# Fitting an antibody to a cystatin surface

How can a binder cover a ridge of valine and alanine, which offers hydrogen bonds only through its backbone, while also accommodating nearby aromatic rings and charged lysines? That is the problem posed by this site on a cystatin domain-containing protein from Protostomia.

Target sequence: MSAIGGTGAMKEATDEIQMICKSVKDAVESKLNKTFSEFQATSFKSQVVAGVNYFIKVHVGAGEHLHLRVYKPLPGQGELSLHSVQEGKTGADEIMFF

Starting antibody Fv: VH: EVQLVESGGGLVQPGGSLRLSCAASGFTFSNHQISWVRQAPGKGLEWVSLIEADGSGTYYADSVKGRFTISRDNSKNTLYLQMNSLRAEDTAVYYCARPGYFGSDEDGAVWGQGTLVTVSS VL: DIQMTQSPSSLSASVGDRVTITCQASQDVSFFVNWYQQKPGKAPKLLIYDSDDLQTGVPSRFSGSGSGTDFTFTISSLQPEDIATYYCQQLRYLPYTFGQGTKVEIK

Predicted structure:
């Protein structure tokens, strides 16, 4: 049980993940009442539902990271939506389910 | 402990109907989408249907669309599959399954033990 | 529908052998592939999710790799308890289709 959320479970961000982040950036900024000049996905985990829940590590400058939870519906079933955000993360923090 | 237990299988004639149930325990049922997956005797696995956690979306394989209806009652922690206009090719063991998720003590996918449906004249 | 073609359909190997099973998707499914083990009379058990992520509690001799259309499942050192049928499944697009299965036996 020592490997819950183990380091080998994270995948490097792809162009698709960067586009997902771009799509929800305004929602993240609104939720946190902040503006980010850097907003770069670095890694992610996913959970298949009817669609996909993405858990994305996003670098926002000076080593500060966010973890985002974003829902991508099945094709034709709606638009991406931001579920929740965790602040105050480092690049080394493991993405955990939230 | 997390469990899914199917019931309602049996022998039925072609054209008949059956209703399968899947009783859930040990987790917050209303937070999870659940699927039906079937396996004909001696054959591989076939995804059949899926329902979203709140019941708002239902999805079906083409082979069963229009004949099967998935539903759930979150107050009873129970998933259902109403099967109408049954055909011989619907003969299978039917499993209910919850997808797993990472970072939790409950992160494994959960499958029931299955219930046998036999469609034969 | 996305077709998942598994190879081989069956194999026999000795204890300690490296076993490799492949799965080819008819369209790009990214990394959304799971691998399951099923023993006779039992429900399937998830071993690998998202192509290469080991499910908690699964022995490290099991592994997966691949993305896009070509996926590989490996048992690094076959054990007697690994006798089973193994299935891949894609989860990018409905219907969430399975491969036809690979039966693994011990010589």
């Amino acid at each position: 049980m020592s490997a819950i959320g183990g380091t080998g479970a994270m995948k490097e961000a792809t162009d698709e993940i960067q586009m997902i982040c771009k799509s929800v950036k305004d929602a993240v900024e609104s939720k946190l009442n902040k503006t980010f000049s850097e907003f770069q996905a670095t890694s992610f985990k996913s959970q298949v539902v009817a669609g996909v829940n993405y858990f994305i590590k996003v670098h926002v400058g000076a080593g500060e990271h966010l973890h985002l939870r974003v829902y991508k519906p099945l094709p034709g079933q709606g638009e991406l939506s931001l579920h929740s955000v965790q602040e105050g993360k480092t690049g080394a923090d493991e993405i955990m389910f939230f | 402990e997390v469990q899914l237990v199917e019931s309602g299988g049996g022998l039925v004639q072609p054209g008949g109907s059956l209703r399968l149930s899947c009783a859930a325990s040990g987790f917050t049922f209303s937070n999870h989408q659940i699927s039906w997956v079937r396996q004909a005797p001696g054959k591989g696995l076939e995804w059949v249907s899926l329902i979203e956690a709140d019941g708002s979306g239902t999805y079906y394989a083409d082979s069963v669309k229009g004949r099967f209806t998935i539903s759930r009652d979150n107050s009873k922690n129970t998933l259902y599959l109403q099967m109408n206009s049954l055909r011989a090719e619907d003969t299978a063991v039917y499993y209910c399954a919850r997808p797993g998720y990472f970072g939790s003590d409950e992160d494994g996918a959960v499958w029931g033990q299955g219930t046998l449906v036999t469609v034969s004249s | 529908d996305i077709q998942m073609t598994q190879s081989p359909s069956s194999l026999s190997a000795s204890v300690g052998d490296r076993v490799t099973i492949t799965c080819q998707a008819s369209q790009d499914v990214s990394f959304f592939v799971n691998w399951y083990q099923q023993k006779p009379g039992k429900a399937p058990k998830l071993l690998i999710y998202d192509s290469d992520d080991l499910q908690t509690g699964v022995p490290s001799r099991f592994s997966g790799s691949g993305s896009g259309t070509d996926f590989t499942f490996t048992i690094s050192s076959l054990q007697p308890e690994d006798i089973a049928t193994y299935y891949c499944q894609q989860l990018r697009y409905l219907p969430y289709t399975f491969g036809q299965g690979t039966k693994v036996e011990i010589k």

The structures and binding changes described here all come from calculation, not experiment. H: and L: mark the antibody's heavy and light chains, each numbered sequentially, and unprefixed residues belong to the target.

Initially, both chains surround Val48, Val49 and Ala50, H:Phe102 lies against a largely hydrophobic patch, and the aspartates of CDR-L2 gather around Lys11. Each candidate is built from and compared with the incumbent, the best design so far.

## L:D50E

What does a longer acid do in CDR-L2?

Prediction: The substitution is harmless, and the incumbent stays. Like aspartate, glutamate hydrogen-bonds to Ser46 and, through its backbone, to Lys11. It adds packing against Lys11, but L:Tyr96 loses its bond to the Val49 backbone, so the changes may cancel.

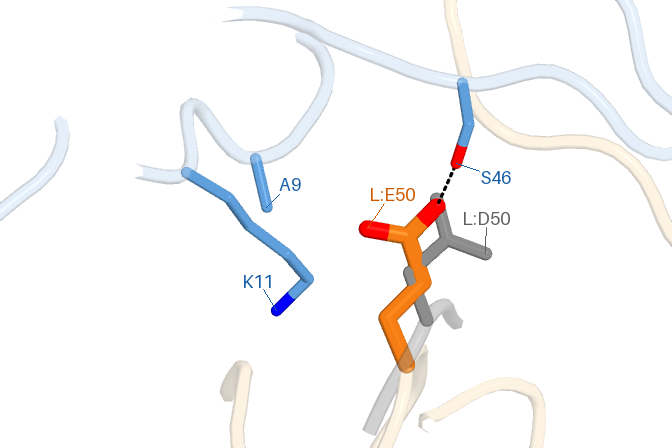
L:D50E with Ala9, Lys11 and Ser46, showing the old side chain in gray, the new in orange and the target in blue. Each close-up shows one of several predicted models, with close polar atoms joined by dashes; only those that persist from model to model count as bonds in the text.

## H:Y59M

How does methionine compare with tyrosine in CDR-H2?

Prediction: Computed binding goes down sharply, and the candidate is dropped. H:Tyr59 rests against Ala50, whereas the variant cannot be placed reliably. A flat ring may cover this small residue better than a flexible chain does.

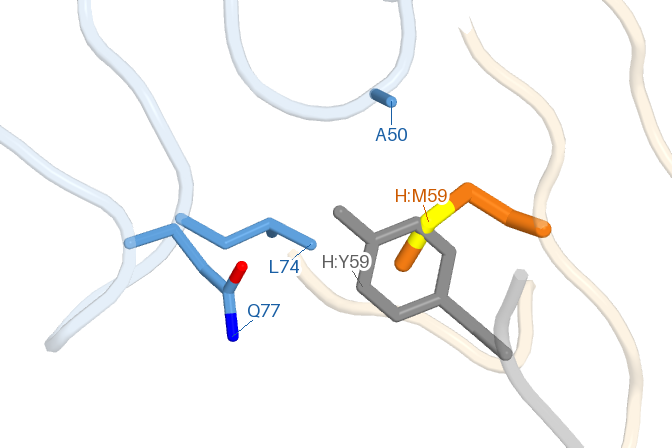
H:Y59M with Ala50, Leu74 and Gln77.

## H:F102V/L:F32Y/L:D53E

What follows from changing CDR-H3, CDR-L1 and CDR-L2 together?

Prediction: The calculation strongly disfavors this candidate. In the incumbent, H:Phe102 touches Lys45, Phe55, Met96 and Phe97; L:Phe32 covers Val48, Val52 and Tyr54; and L:Asp53 pairs with Lys11. Valine's smaller surface is a plausible cause, but the variant has no trustworthy pose and the three effects cannot be separated.

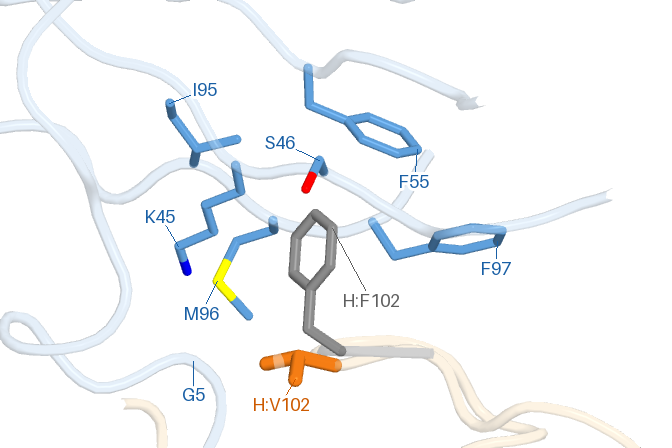
H:F102V, overlaid on the earlier design's pose, with Lys45, Phe55, Met96 and Phe97.

## H:F102Y

What if this CDR-H3 ring gains a hydroxyl?

Prediction: Affinity decreases in the model, so phenylalanine stays. The variant's placement is uncertain, but the patch around Phe55, Met96 and Phe97 may bury the hydroxyl without offering it a partner.

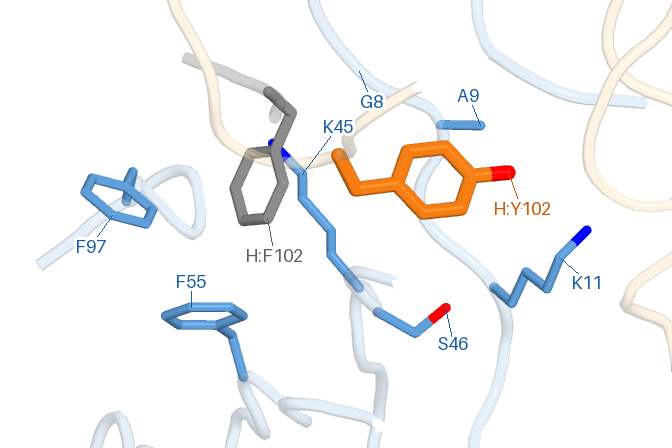
H:F102Y with Lys45, Ser46, Phe55 and Phe97.

## L:D53Y

How does a ring fare in place of a CDR-L2 acid?

Prediction: Computed binding holds about level, and the incumbent stands. Tyrosine gives up the Lys11 salt bridge, keeps contact with Ala9, and adds packing on Gly8 and a bond to the Thr7 backbone. The pose shifts and H:Glu52 leaves Ala50, suggesting an even trade.

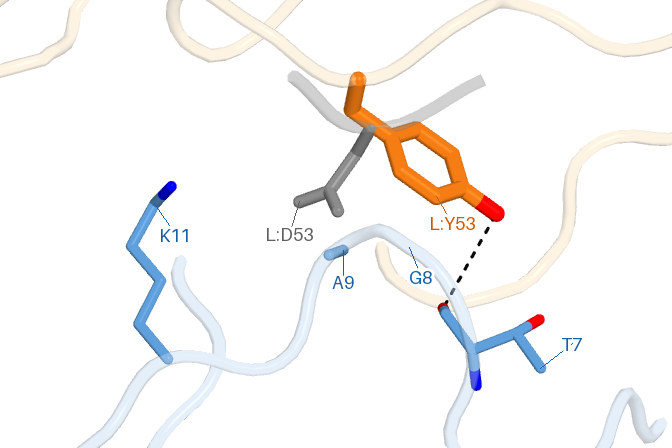
L:D53Y with Thr7, Gly8, Ala9 and Lys11.

## H:G103D/L:R92Y

What comes of an acid in CDR-H3 and a ring in CDR-L3?

Prediction: The pair is favored by the calculation and becomes the incumbent. H:Gly103 only grazed Phe97, and L:Arg92 only grazed Glu16. Now H:Asp103 forms a salt bridge with Lys45, though near the like-charged Glu94, and L:Tyr92 hydrogen-bonds to Lys72. The pose shifts, and L:Tyr96 loses its Val49 bond. Either substitution, or both, could explain the gain.

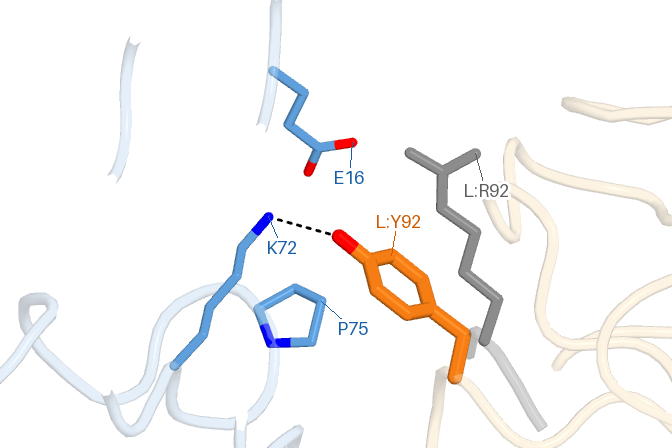
L:R92Y with Glu16, Lys72 and Pro75.

## L:Y96R

How does arginine compare with tyrosine at this CDR-L3 position?

Prediction: Modelled affinity increases, and arginine is kept. Tyrosine was packing on Val48 and bonding to the Ala50 backbone. Arginine bonds to the Val49 backbone instead, plausibly because its long reach and hydrogen-bond donors suit an exposed carbonyl. As the pose adjusts, H:Asp103 meets Phe97 and H:Gln33 loses its bond to Ala50.

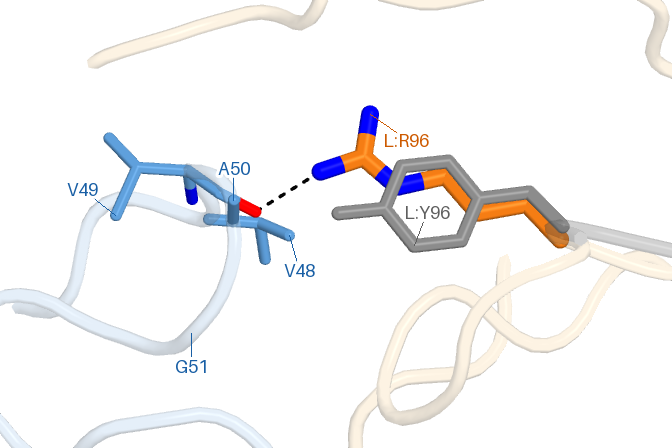
L:Y96R with Val48, Val49, Ala50 and Gly51.

## L:Y92H

What happens with a smaller ring in CDR-L3?

Prediction: This candidate is inferior by the score and is set aside. L:Tyr92 lies against Val52 and Pro75 while bonding to Lys72. Histidine merely brushes Leu74, apparently too short or too polar to do both jobs.

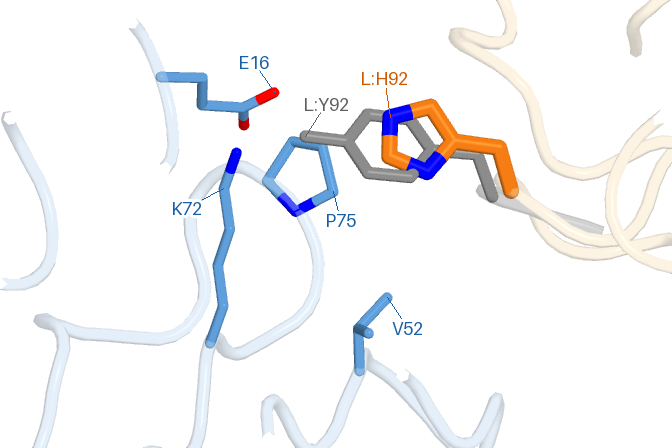
L:Y92H with Glu16, Val52, Lys72 and Pro75.

## L:D53E

What does this CDR-L2 substitution do alone?

Prediction: It is harmless, but is not adopted. Glutamate preserves the Ala9 packing and Lys11 salt bridge, while L:Asp50 loses a backbone bond to Lys11 and H:Tyr101 gains contact with Gln47. This tolerance points toward the aromatic substitutions as the trouble in the earlier triple, although the background has since changed.

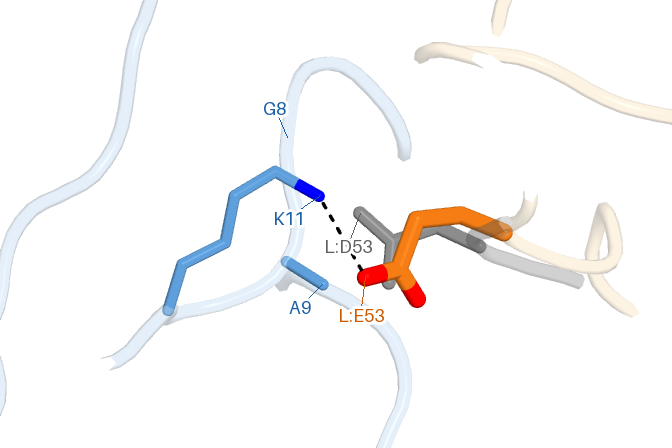
L:D53E with Gly8, Ala9 and Lys11.

## L:D52N

How does an amide compare with this CDR-L2 acid?

Prediction: Computed binding is about unchanged, so aspartate remains. The salt bridge to Lys11 becomes a hydrogen bond. With two other aspartates nearby, this charge may be redundant.

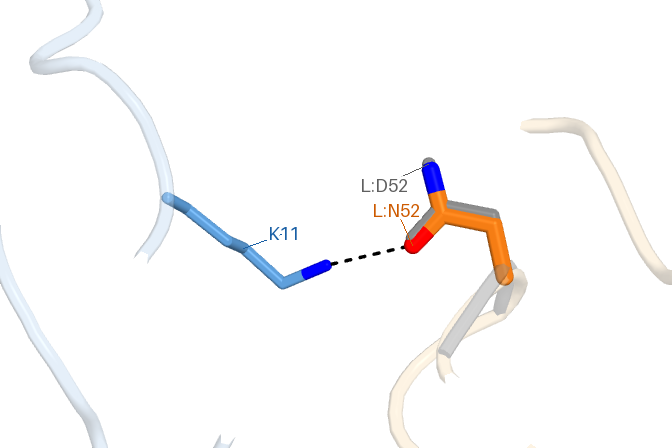
L:D52N with Lys11.

## H:Q33P

What effect does proline have in CDR-H1?

Prediction: The substitution is helpful and joins the incumbent. Proline packs on Val49 as glutamine did. Nearby, H:Asn31 gains a backbone hydrogen bond to Gln47 and contact with Phe97, which H:Asp103 no longer touches. Proline's restricted backbone may hold the loop in a useful shape.

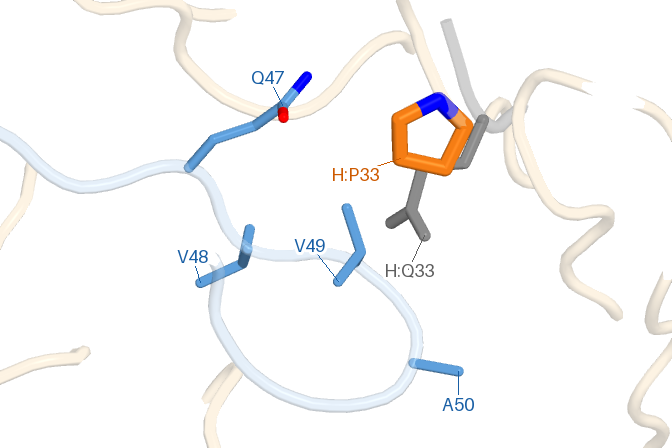
H:Q33P with Gln47, Val48, Val49 and Ala50.

## L:Y92D

How does an acid fare at this CDR-L3 position?

Prediction: Modelled affinity decreases, and tyrosine is retained. Aspartate might seem a natural partner for Lys72, but it makes no lasting target contact. It probably lacks the reach, and it has no ring to cover Val52 and Pro75.

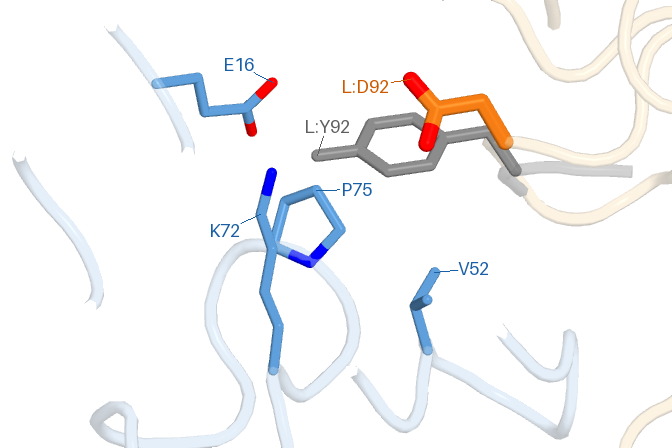
L:Y92D with Glu16, Val52, Lys72 and Pro75.

## L:S30D

What does a negative charge do in CDR-L1?

Prediction: Computed binding goes up, and aspartate is carried forward. Serine scarcely reached Glu16, and aspartate now sits close to that acid, which would ordinarily repel it. The contacts do not explain this gain.

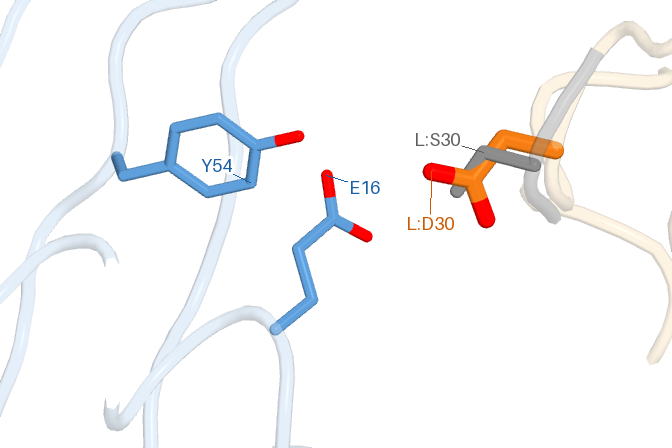
L:S30D with Glu16 and Tyr54.

## H:E52N/H:Y101F/L:F31Y

What follows from removing a CDR-H2 charge, removing a CDR-H3 hydroxyl and adding one in CDR-L1?

Prediction: The combination is superior by the score and becomes the incumbent. L:Tyr31 keeps phenylalanine's packing on Lys11 and Phe44 and adds a hydrogen bond to Ser46. H:Phe101 covers Gln47 and Phe97 as tyrosine did, while H:Asn52 has less contact with Ala50 than glutamate had. L:Asp50 also gains packing and a salt bridge with Lys11. No substitution can be credited individually.

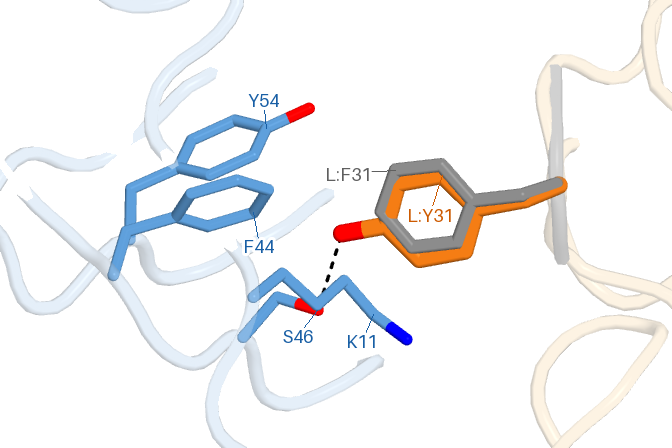
L:F31Y with Lys11, Phe44, Ser46 and Tyr54.

## H:H32Y/H:E106D

What about a larger ring in CDR-H1 and a shorter acid in CDR-H3?

Prediction: The pair is harmful and is discarded. H:His32 had only a marginal contact with Gln47, and tyrosine has no steady one. Neither acid at H:106 engages the target. The pose shifts, hinting at an indirect effect, but the contacts leave the cause unclear.

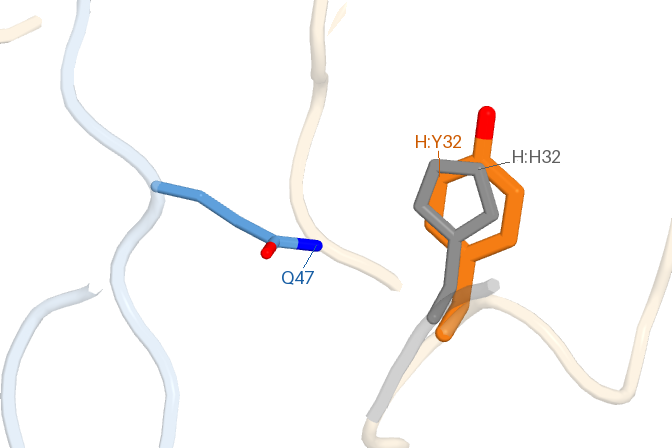
H:H32Y with Gln47.

## H:L50Y/H:N52G/L:Y92D

How do two CDR-H2 changes combine with aspartate in CDR-L3?

Prediction: Computed binding goes down steeply, and the incumbent remains. H:Tyr50 extends leucine's Ala50 packing to Val49 and bonds to the Ala50 backbone, while H:Gly52 loses asparagine's faint contact. L:Asp92 forfeits the Lys72 bond and firm packing on Val52 and Pro75. It was disfavored alone and probably contributes here, though the heavy-chain substitutions may share the blame.

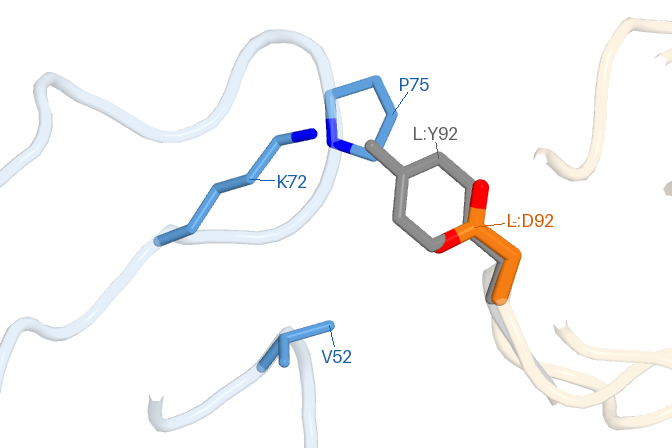
L:Y92D with Val52, Lys72 and Pro75.

## What this target wants

The best design overall carries H:Q33P/H:E52N/H:Y101F/H:G103D and L:S30D/L:F31Y/L:R92Y/L:Y96R. Its predicted affinity is far above that of the starting antibody, and its interface is modelled with confidence.

Final sequence: VH: EVQLVESGGGLVQPGGSLRLSCAASGFTFSNHPISWVRQAPGKGLEWVSLINADGSGTYYADSVKGRFTISRDNSKNTLYLQMNSLRAEDTAVYYCARPGFFDSDEDGAVWGQGTLVTVSS VL: DIQMTQSPSSLSASVGDRVTITCQASQDVDYFVNWYQQKPGKAPKLLIYDSDDLQTGVPSRFSGSGSGTDFTFTISSLQPEDIATYYCQQLYYLPRTFGQGTKVEIK

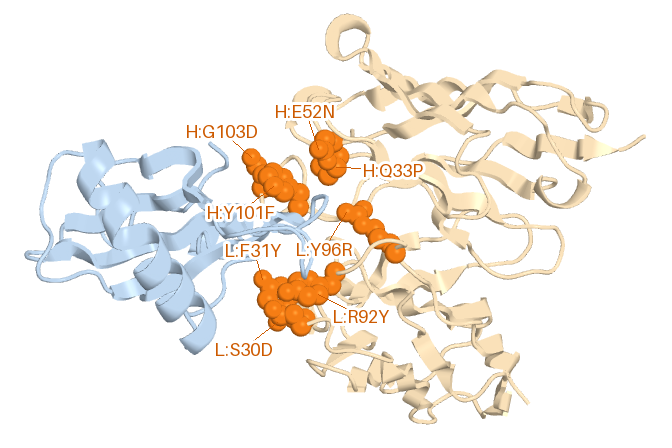
The final complex, with the target pale blue, the binder pale orange and side chains that differ from the start as orange spheres.

The predictions favor nonpolar cover for the central ridge: L:Phe32 and L:Leu91 on Val48, H:Pro33 on Val49, and H:Leu50 and H:Tyr59 on Ala50. A long hydrogen-bond donor, L:Arg96, satisfies the Val49 backbone.

On the flanks, the calculations favor rings matched to their surroundings. Phenylalanine suits H:102, against Phe55, Met96 and Phe97, with H:Phe101 alongside. Tyrosine suits L:92, where it both covers Val52 and Pro75 and bonds to Lys72. L:Tyr31 plays a similar double role at Phe44 and Ser46, though it was never tested alone. Acids in CDR-L2 complement Lys11, but L:50, L:52 and L:53 each tolerate some change. L:Asp30 is favored for reasons that remain unclear.

The predictions argue against methionine at H:59, an added hydroxyl at H:102, and shorter polar side chains at L:92. At those positions, keep the ring that fits.